The binder in this study covered a patch of helix and strand on the methanobactin biosynthesis cassette protein MbnC, from Pseudomonadota. This surface offered acidic side chains, small and nonpolar residues along a helix, and the backbone of a neighbouring strand. All structures and outcomes below are a model's predictions, unverified by experiment.

Target sequence: MNEPSLARTDRELFDVLTSPSRILDYPPNSRAYGRIDVSLRAYWHSTFDICPELLELSGPDGMTIFAPFMEWAREQGVRFTWSYYLWLYRWLRQSVFRDRLSDELLISLMGASAARWAIRDRGAARGLAIGCAATPTFVVGWKCSSLSAGRQVELVELDQPIAVGDAFFGFFTIPGSEIAEFPGWRSLPL

Starting nanobody: EVQLVESGGGLVQAGGSLRLSCAASGSLSDVKKLGWYRQAPGKQRVVVASIFNDFIFSYSNSVKGRFTISRDNAKNTVYLQMNSLKPEDTAVYYCWLKTFLGDEYWGQGTQVTVSS

Predicted structure:
């Protein structure tokens, strides 16, 4: 008396937990629906609580950005790493919002990525600089030694925007507590 | 409507320190950007330090390493710690904020005078 296995892979379950469209495959009162809903709310907050300017574009619930971006990100194989918000900006440039993207929004998304790196990176580097081709600024996310310290991002002005081949974003890591030498911009493949 | 009241200005010798405070009459939770501007005699008002989205900090090149902006949301207060003061820092210092709705509010200003 052997019944066939109906187990789903852990990868398939994770993909469902990160997909706004797939929640519709589940009854609203199901445990699966509840798990997907909680997961999607966590991603929503990681996006809109950090960069509230996005709600100026989408309206207060965020869904005209959140749902299509999350689906696009999954299709692109985007991993939710420190560069997540840079992928969001790339999507926004090709979206219906493309003509309403301010420099302030760009700086906010660069800052959010630098802050995310500073919180999550376990390497020896103490800072991460992120610059772009569109504005003469870069941001630096600094790792903090204090338990009470939050994300710390410094904005730095430049004479001209960075240039890294055809890449829109560039970065470099900083080994100490200040930029002692400029190592050159490395391209991000976004 | 938000009212901003600065305090902590005064006369100080070069090399000295001052801490400016800016008390807001309402919550800072809907604030997009806040900071400090200064206006030296005969000059235009210019930005000194700012906080954008609660976590992105900017300082003018002339004050980097000497001034520190901070905020205390429980007290609805913004601070500017000014160390290693120079005569060039003499100005009226203004607290400023801008909400997500685009409203801007300015304080009355507080005089800082740095003697040689």

Residues are numbered sequentially along each chain, without an antibody scheme. At the start, the binder's CDR2 loop lay against the target's Ser108 to Ala115 helix segment and paired with its strand at Val153 and Leu155. CDR1 reached the target's Glu56 and Glu104, and CDR3 its Pro52. Every edit was to the binder, and each mutant was compared with the parent, the best design up to that point.

The first mutant, K32Y/N53K, replaced Lys32 in CDR1, which formed salt bridges with target Glu56 and Glu104, and Asn53 in CDR2, which hydrogen-bonded to target Glu53 and Ser108. It ranked lower, and the model could not place it with confidence. Losing either set of polar contacts may have been responsible.

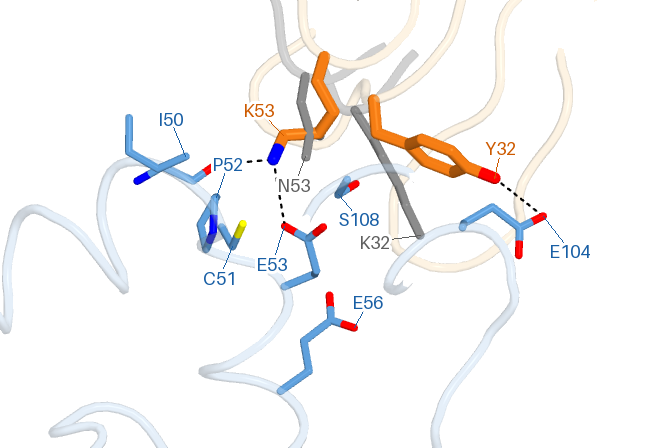
K32Y/N53K near target Glu53, Glu56, Glu104 and Ser108, with old side chains gray, new ones orange and target residues blue. Only one of the repeated predictions is pictured each time, with dashes for its possible hydrogen bonds; some don't hold up in repeat predictions, and the text doesn't count them.

F55S changed the CDR2 phenylalanine that rested on target Ile50, Gly111, Ala112, Ala115 and Val153. By the score it was far inferior, and no reliable pose emerged. Glycine and alanine leave room on a helix face for a partner's ring, and serine was probably too small and polar to fill it.

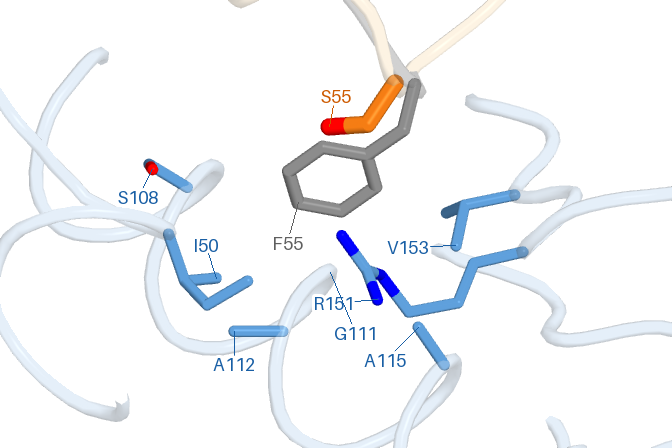
F55S overlaid on the parent's pose, near target Ile50, Gly111, Ala112, Ala115 and Val153.

Ser58 of CDR2 lay against target Leu155, and S58R lengthened it and added a charge. The mutant ranked about level with the parent and was not kept. Arg58 formed a salt bridge with target Glu157, and binder Lys33 gained one with target Glu104. Exposed charge pairs often barely repay the cost of shedding water, which may explain the tie.

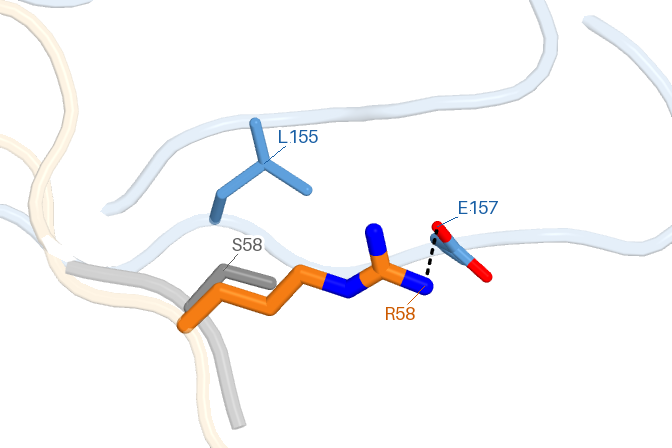
S58R beside target Leu155 and Glu157.

L101R/G102N altered two CDR3 residues that had no lasting contact with the target. This mutant ranked higher and became the parent. Neither new residue settled on the target, but binder Lys98 gained a salt bridge with target Glu104. A change in loop shape, or more positive charge near an acidic surface, could have helped indirectly.

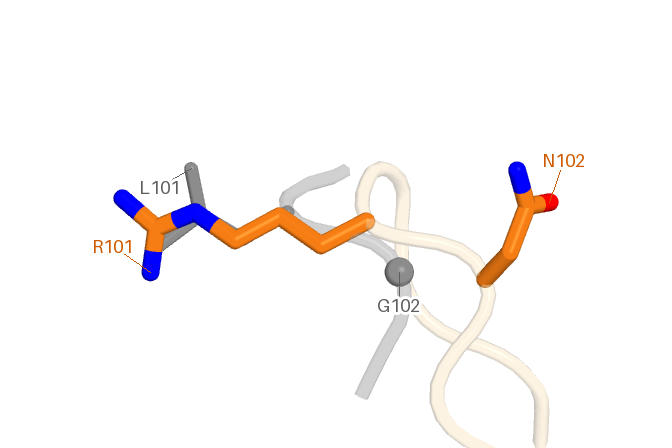
L101R/G102N, with no target residue close enough to be drawn.

In CDR2, Phe57 touched target Gly150 and made backbone hydrogen bonds with target Val153 and Leu155. Its replacement, F57H, was inferior by the score. His57 kept those contacts and added hydrogen bonds to the backbone of target Gly150 and Val153. However, two salt bridges vanished, from binder Lys64 to target Glu154 and from binder Lys98 to target Glu104, and their loss may have outweighed the local gain.

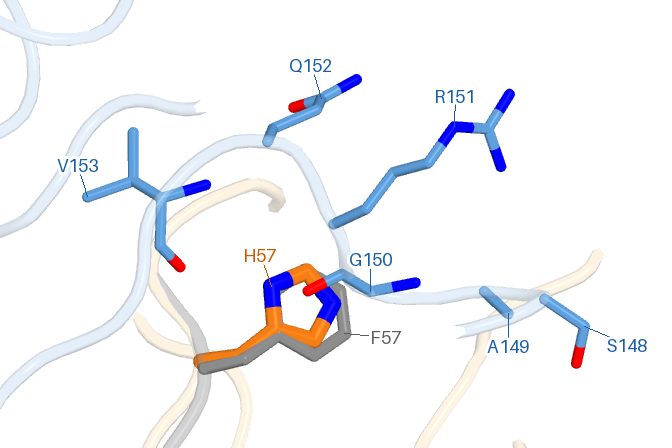
F57H near target Gly150, Arg151, Gln152 and Val153.

F55N returned to the ring on the target's helix face, whose residue now also shared a backbone hydrogen bond with target Val153. The mutant fell far below the parent and had no dependable pose. Like serine, asparagine presumably left this nonpolar patch poorly covered.

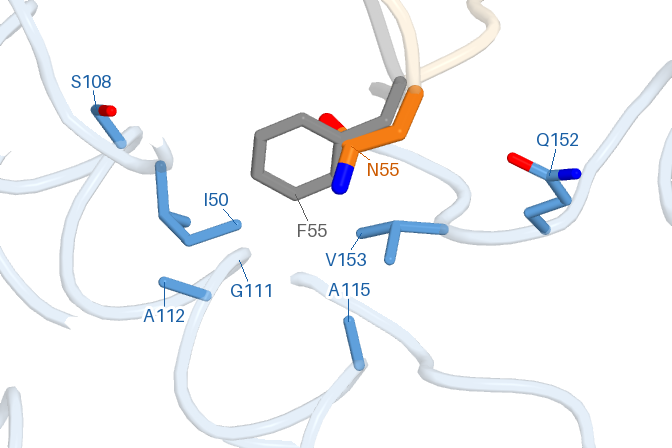
F55N overlaid on the parent's pose, near target Ile50, Gly111, Ala112, Ala115 and Val153.

F55L/F100W exchanged that same ring for leucine and enlarged Phe100 in CDR3, which lay on target Pro52 and Glu53. The pair ranked lower. Trp100 kept both contacts, whereas Leu55 touched only target Val153, and the binder's Lys98 salt bridge disappeared. Reduced packing at position 55 was a plausible cause, though the edits were not separated.

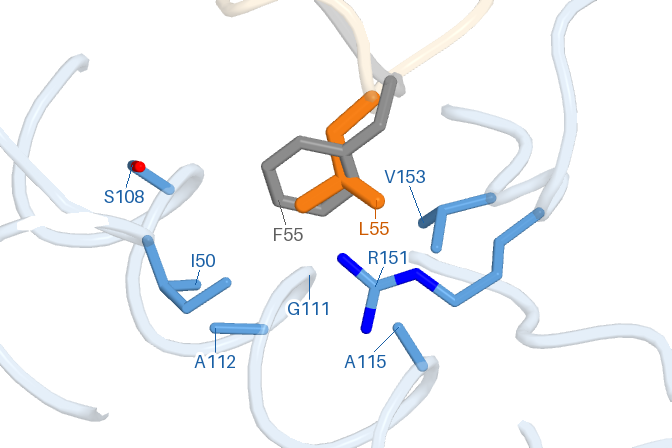
F55L near target Ile50, Gly111, Ala112, Ala115 and Val153.

With N53H/F55W, larger residues replaced both Asn53, the hydrogen-bond partner of target Glu53 and Ser108, and Phe55 on the helix face. The result was far inferior by the score. His53 retained the hydrogen bonds and reached target Pro52, but Trp55 missed target Ile50 and Ala115, and binder Ile56 lost target Ile107 and Gly111. The added bulk may have unseated the loop.

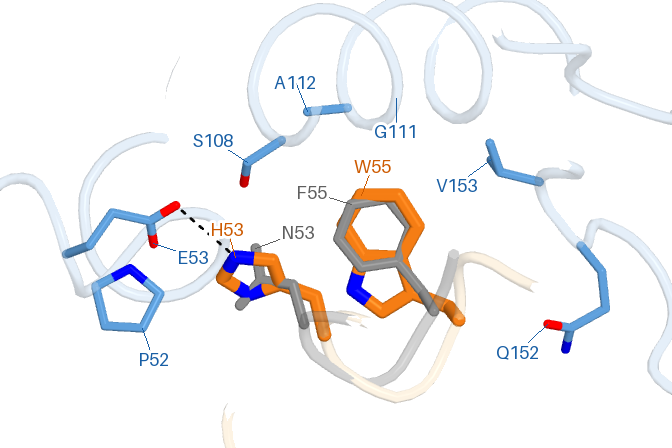
N53H/F55W near target Pro52, Glu53, Ser108, Gly111, Ala112 and Val153.

F57T/S58G shrank Phe57, which touched target Gly150 and paired with the strand, and Ser58, which only grazed target Leu155. It ranked far lower. The strand pairing survived and Thr57 reached target Arg151, while binder Phe52 lost target Ser108. A few contacts were also gained elsewhere, so the contacts did not explain so large a drop.

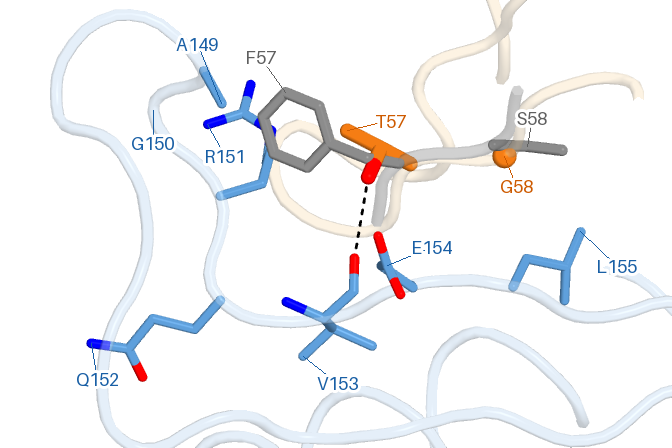
F57T/S58G along target Gly150 to Leu155.

S58Y put an aromatic ring in place of the serine that brushed target Leu155. Superior by the score, it became the new parent. Tyr58 lay against target Leu155 and Glu157 and hydrogen-bonded to the latter. Tyrosine probably suited this mixed site because its ring could cover nonpolar atoms while its hydroxyl met the acid, a combination not seen with serine or arginine.

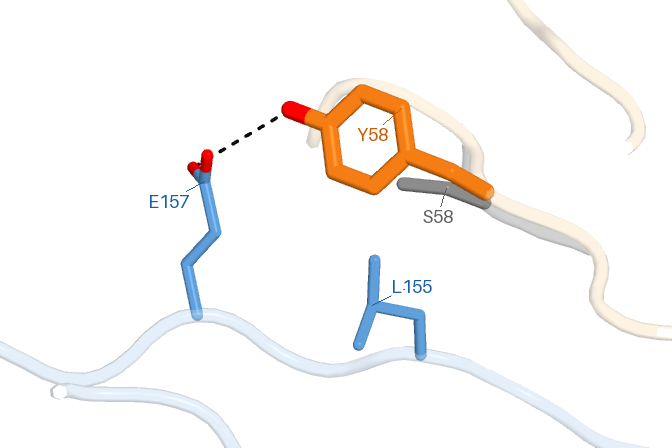
S58Y beside target Leu155 and Glu157.

F55Y/F57I added a hydroxyl to the ring on the helix face and put a branched side chain at the strand-pairing position. The mutant ranked below the parent. Ile57 kept the backbone bonds. Tyr55 hydrogen-bonded to the backbone of target Ala112 and touched target Arg151 but lost target Ile50, and binder Ile56 left target Ile107. The hydroxyl may have shifted the ring, although Ile57 could also have contributed.

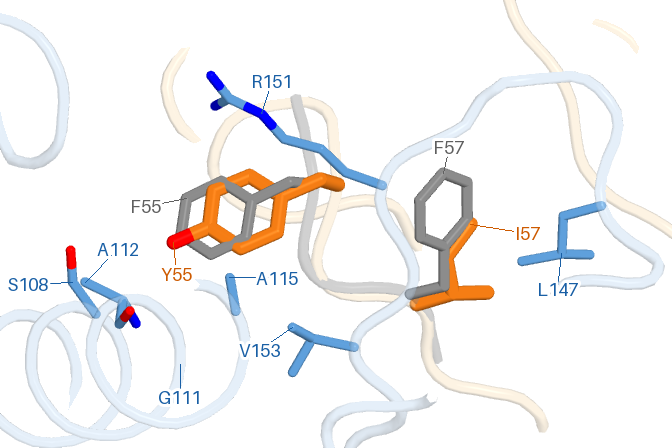
F55Y/F57I near target Gly111, Ala112, Ala115, Arg151 and Val153.

F52L/K98R changed Phe52 in CDR2, which contacted target Glu104, Ile107 and Ser108, and Lys98 in CDR3, the salt-bridge partner of target Glu104. It ranked higher, and both edits were carried forward. Leu52 touched only target Ile107, Arg98 kept the salt bridge, and binder Ile56 gained target Ser108. The smaller leucine may have let the loop settle, or arginine may have held the acid better.

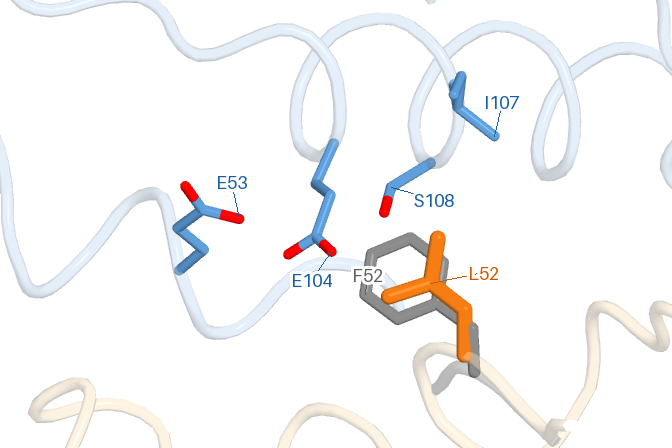
F52L near target Glu104, Ile107 and Ser108.

F100Y added a hydroxyl to the CDR3 ring resting on target Pro52 and Glu53. The score was essentially unchanged, so the parent stayed. Tyr100 made the same contacts, suggesting that the ring did the work.

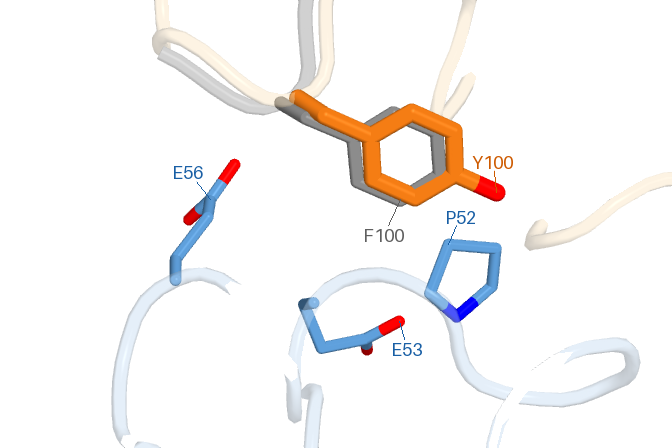
F100Y beside target Pro52, Glu53 and Glu56.

In L52R/R98K, the leucine on target Ile107 became arginine, and the arginine paired with target Glu104 reverted to lysine. This combination proved inferior by the score. Arg52 still touched target Ile107, but neither Lys98 nor binder Lys33 held target Glu104, and binder Ile56 lost target Ile107 and Ser108. Since Lys98 had formed that bridge in earlier parents, crowding by a charged Arg52 was a possible cause.

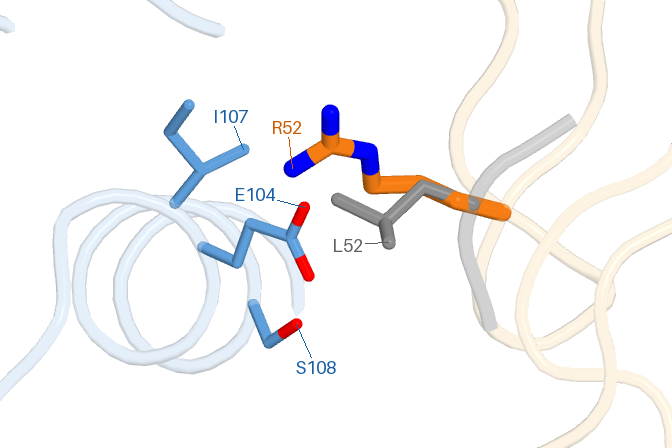
L52R near target Glu104, Ile107 and Ser108.

F55L/Y58A removed two rings, one from the target's helix face and one from its Leu155 and Glu157. The mutant ranked lower. Leu55 reached only target Gly111 and Val153, and Ala58 kept target Leu155 but lost Glu157. Both sites were probably left underfilled, even though binder Ile56 now touched target Leu155.

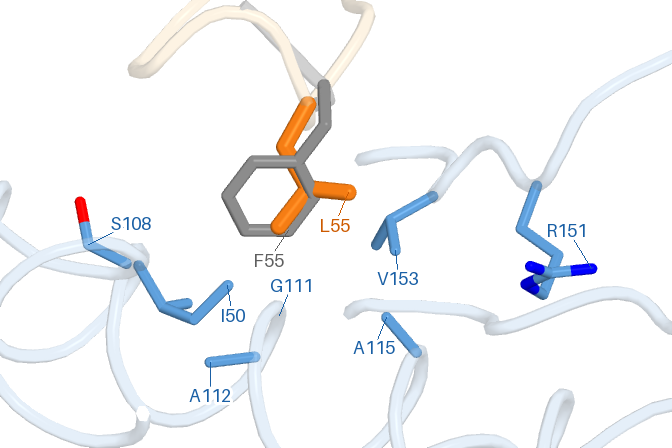
F55L near target Ile50, Gly111, Ala112, Ala115 and Val153.

I56M/F100Y replaced Ile56 of CDR2, which sat against target Ile107, Ser108, Gly111 and Val153, along with Phe100 on target Pro52 and Glu53. The score placed it below the parent. Met56 traded target Ile107 for Leu155, and Tyr100 touched only target Pro52. Binder Leu52 also lost target Ile107, and Tyr58 its hydrogen bond. Because F100Y alone had been neutral, the longer, more flexible methionine was the likelier cause.

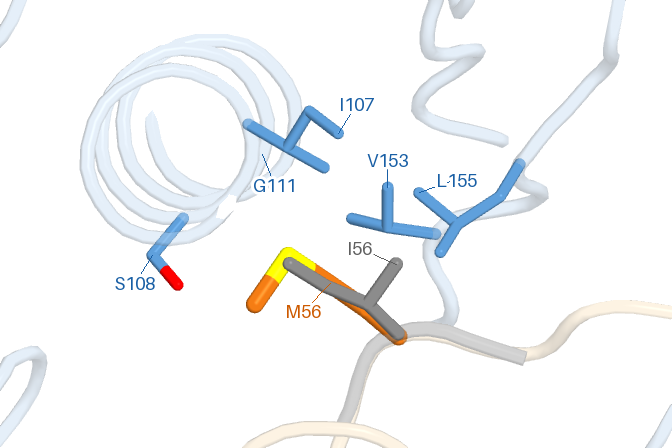
I56M near target Ile107, Ser108, Gly111, Val153 and Leu155.

I56F/F57M enlarged the isoleucine lying between the target's helix and strand and changed the strand-pairing Phe57. It was far inferior by the score, with no trustworthy pose. A ring may have been too bulky at position 56, but the role of Met57 remained unknown.

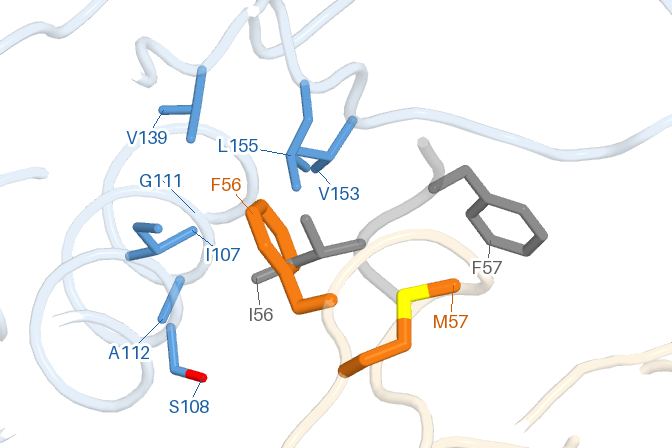
I56F/F57M near target Ile107, Ser108, Gly111, Val153 and Leu155.

I56R/F57T placed a charge at that same packing position and threonine at its strand-pairing neighbour. This mutant ranked far lower, and its placement was uncertain. Arginine probably fitted poorly between the target's Ile107 and Val153, although Thr57 had also appeared in an earlier low-ranking mutant.

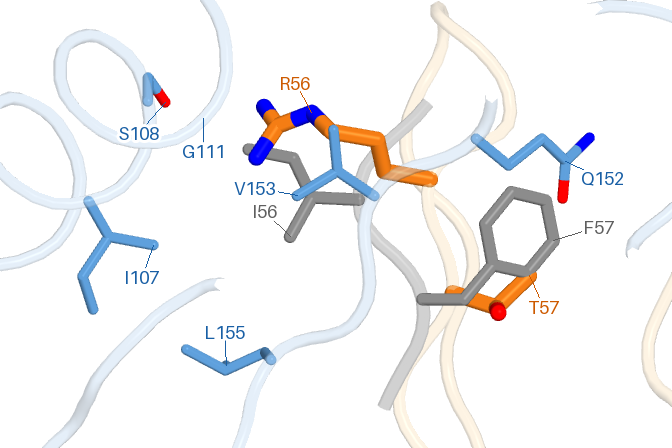
I56R/F57T overlaid on the parent's pose, near target Ile107, Ser108, Gly111, Val153 and Leu155.

The best design overall carried F52L/S58Y/K98R/L101R/G102N. It ranked far higher than the start, and its interface was predicted with confidence.

Final nanobody: EVQLVESGGGLVQAGGSLRLSCAASGSLSDVKKLGWYRQAPGKQRVVVASILNDFIFYYSNSVKGRFTISRDNAKNTVYLQMNSLKPEDTAVYYCWLRTFRNDEYWGQGTQVTVSS

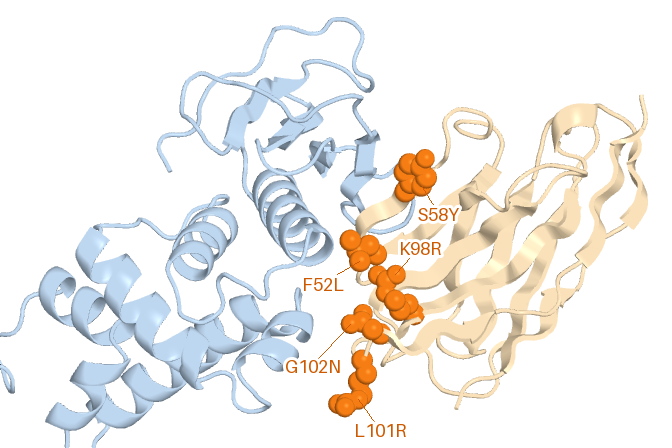
The final complex, with the target pale blue, the binder pale orange and side chains that differ from the start as orange spheres.

Against this target, the predictions favored a closely fitted nonpolar centre in the binder's CDR2. Phe55 covered the target's Ile50, Gly111, Ala112, Ala115 and Val153, compact Ile56 lay between helix and strand, and Phe57 paired its backbone with target Val153 and Leu155. Every mutant altering one of these three ranked lower, though many carried a second edit. Beside them, the predictions favored Tyr58 on target Leu155 and Glu157, and Leu52 on target Ile107, an edit that ranked higher together with Arg98.

Around this centre, the favored design met target Glu104 with Lys33 and Arg98, target Glu154 with framework Lys64, and target Ser108 with Asn53. An aromatic ring at binder position 100, phenylalanine or tyrosine, covered target Pro52, while Arg101 and Asn102 seemed to help indirectly as a pair. The predictions argued against small polar residues at position 55 and, less directly, against extra bulk at 55 or 56 and charge at 52 or 56. They also gave little reason to add a hydrogen bond or salt bridge for its own sake.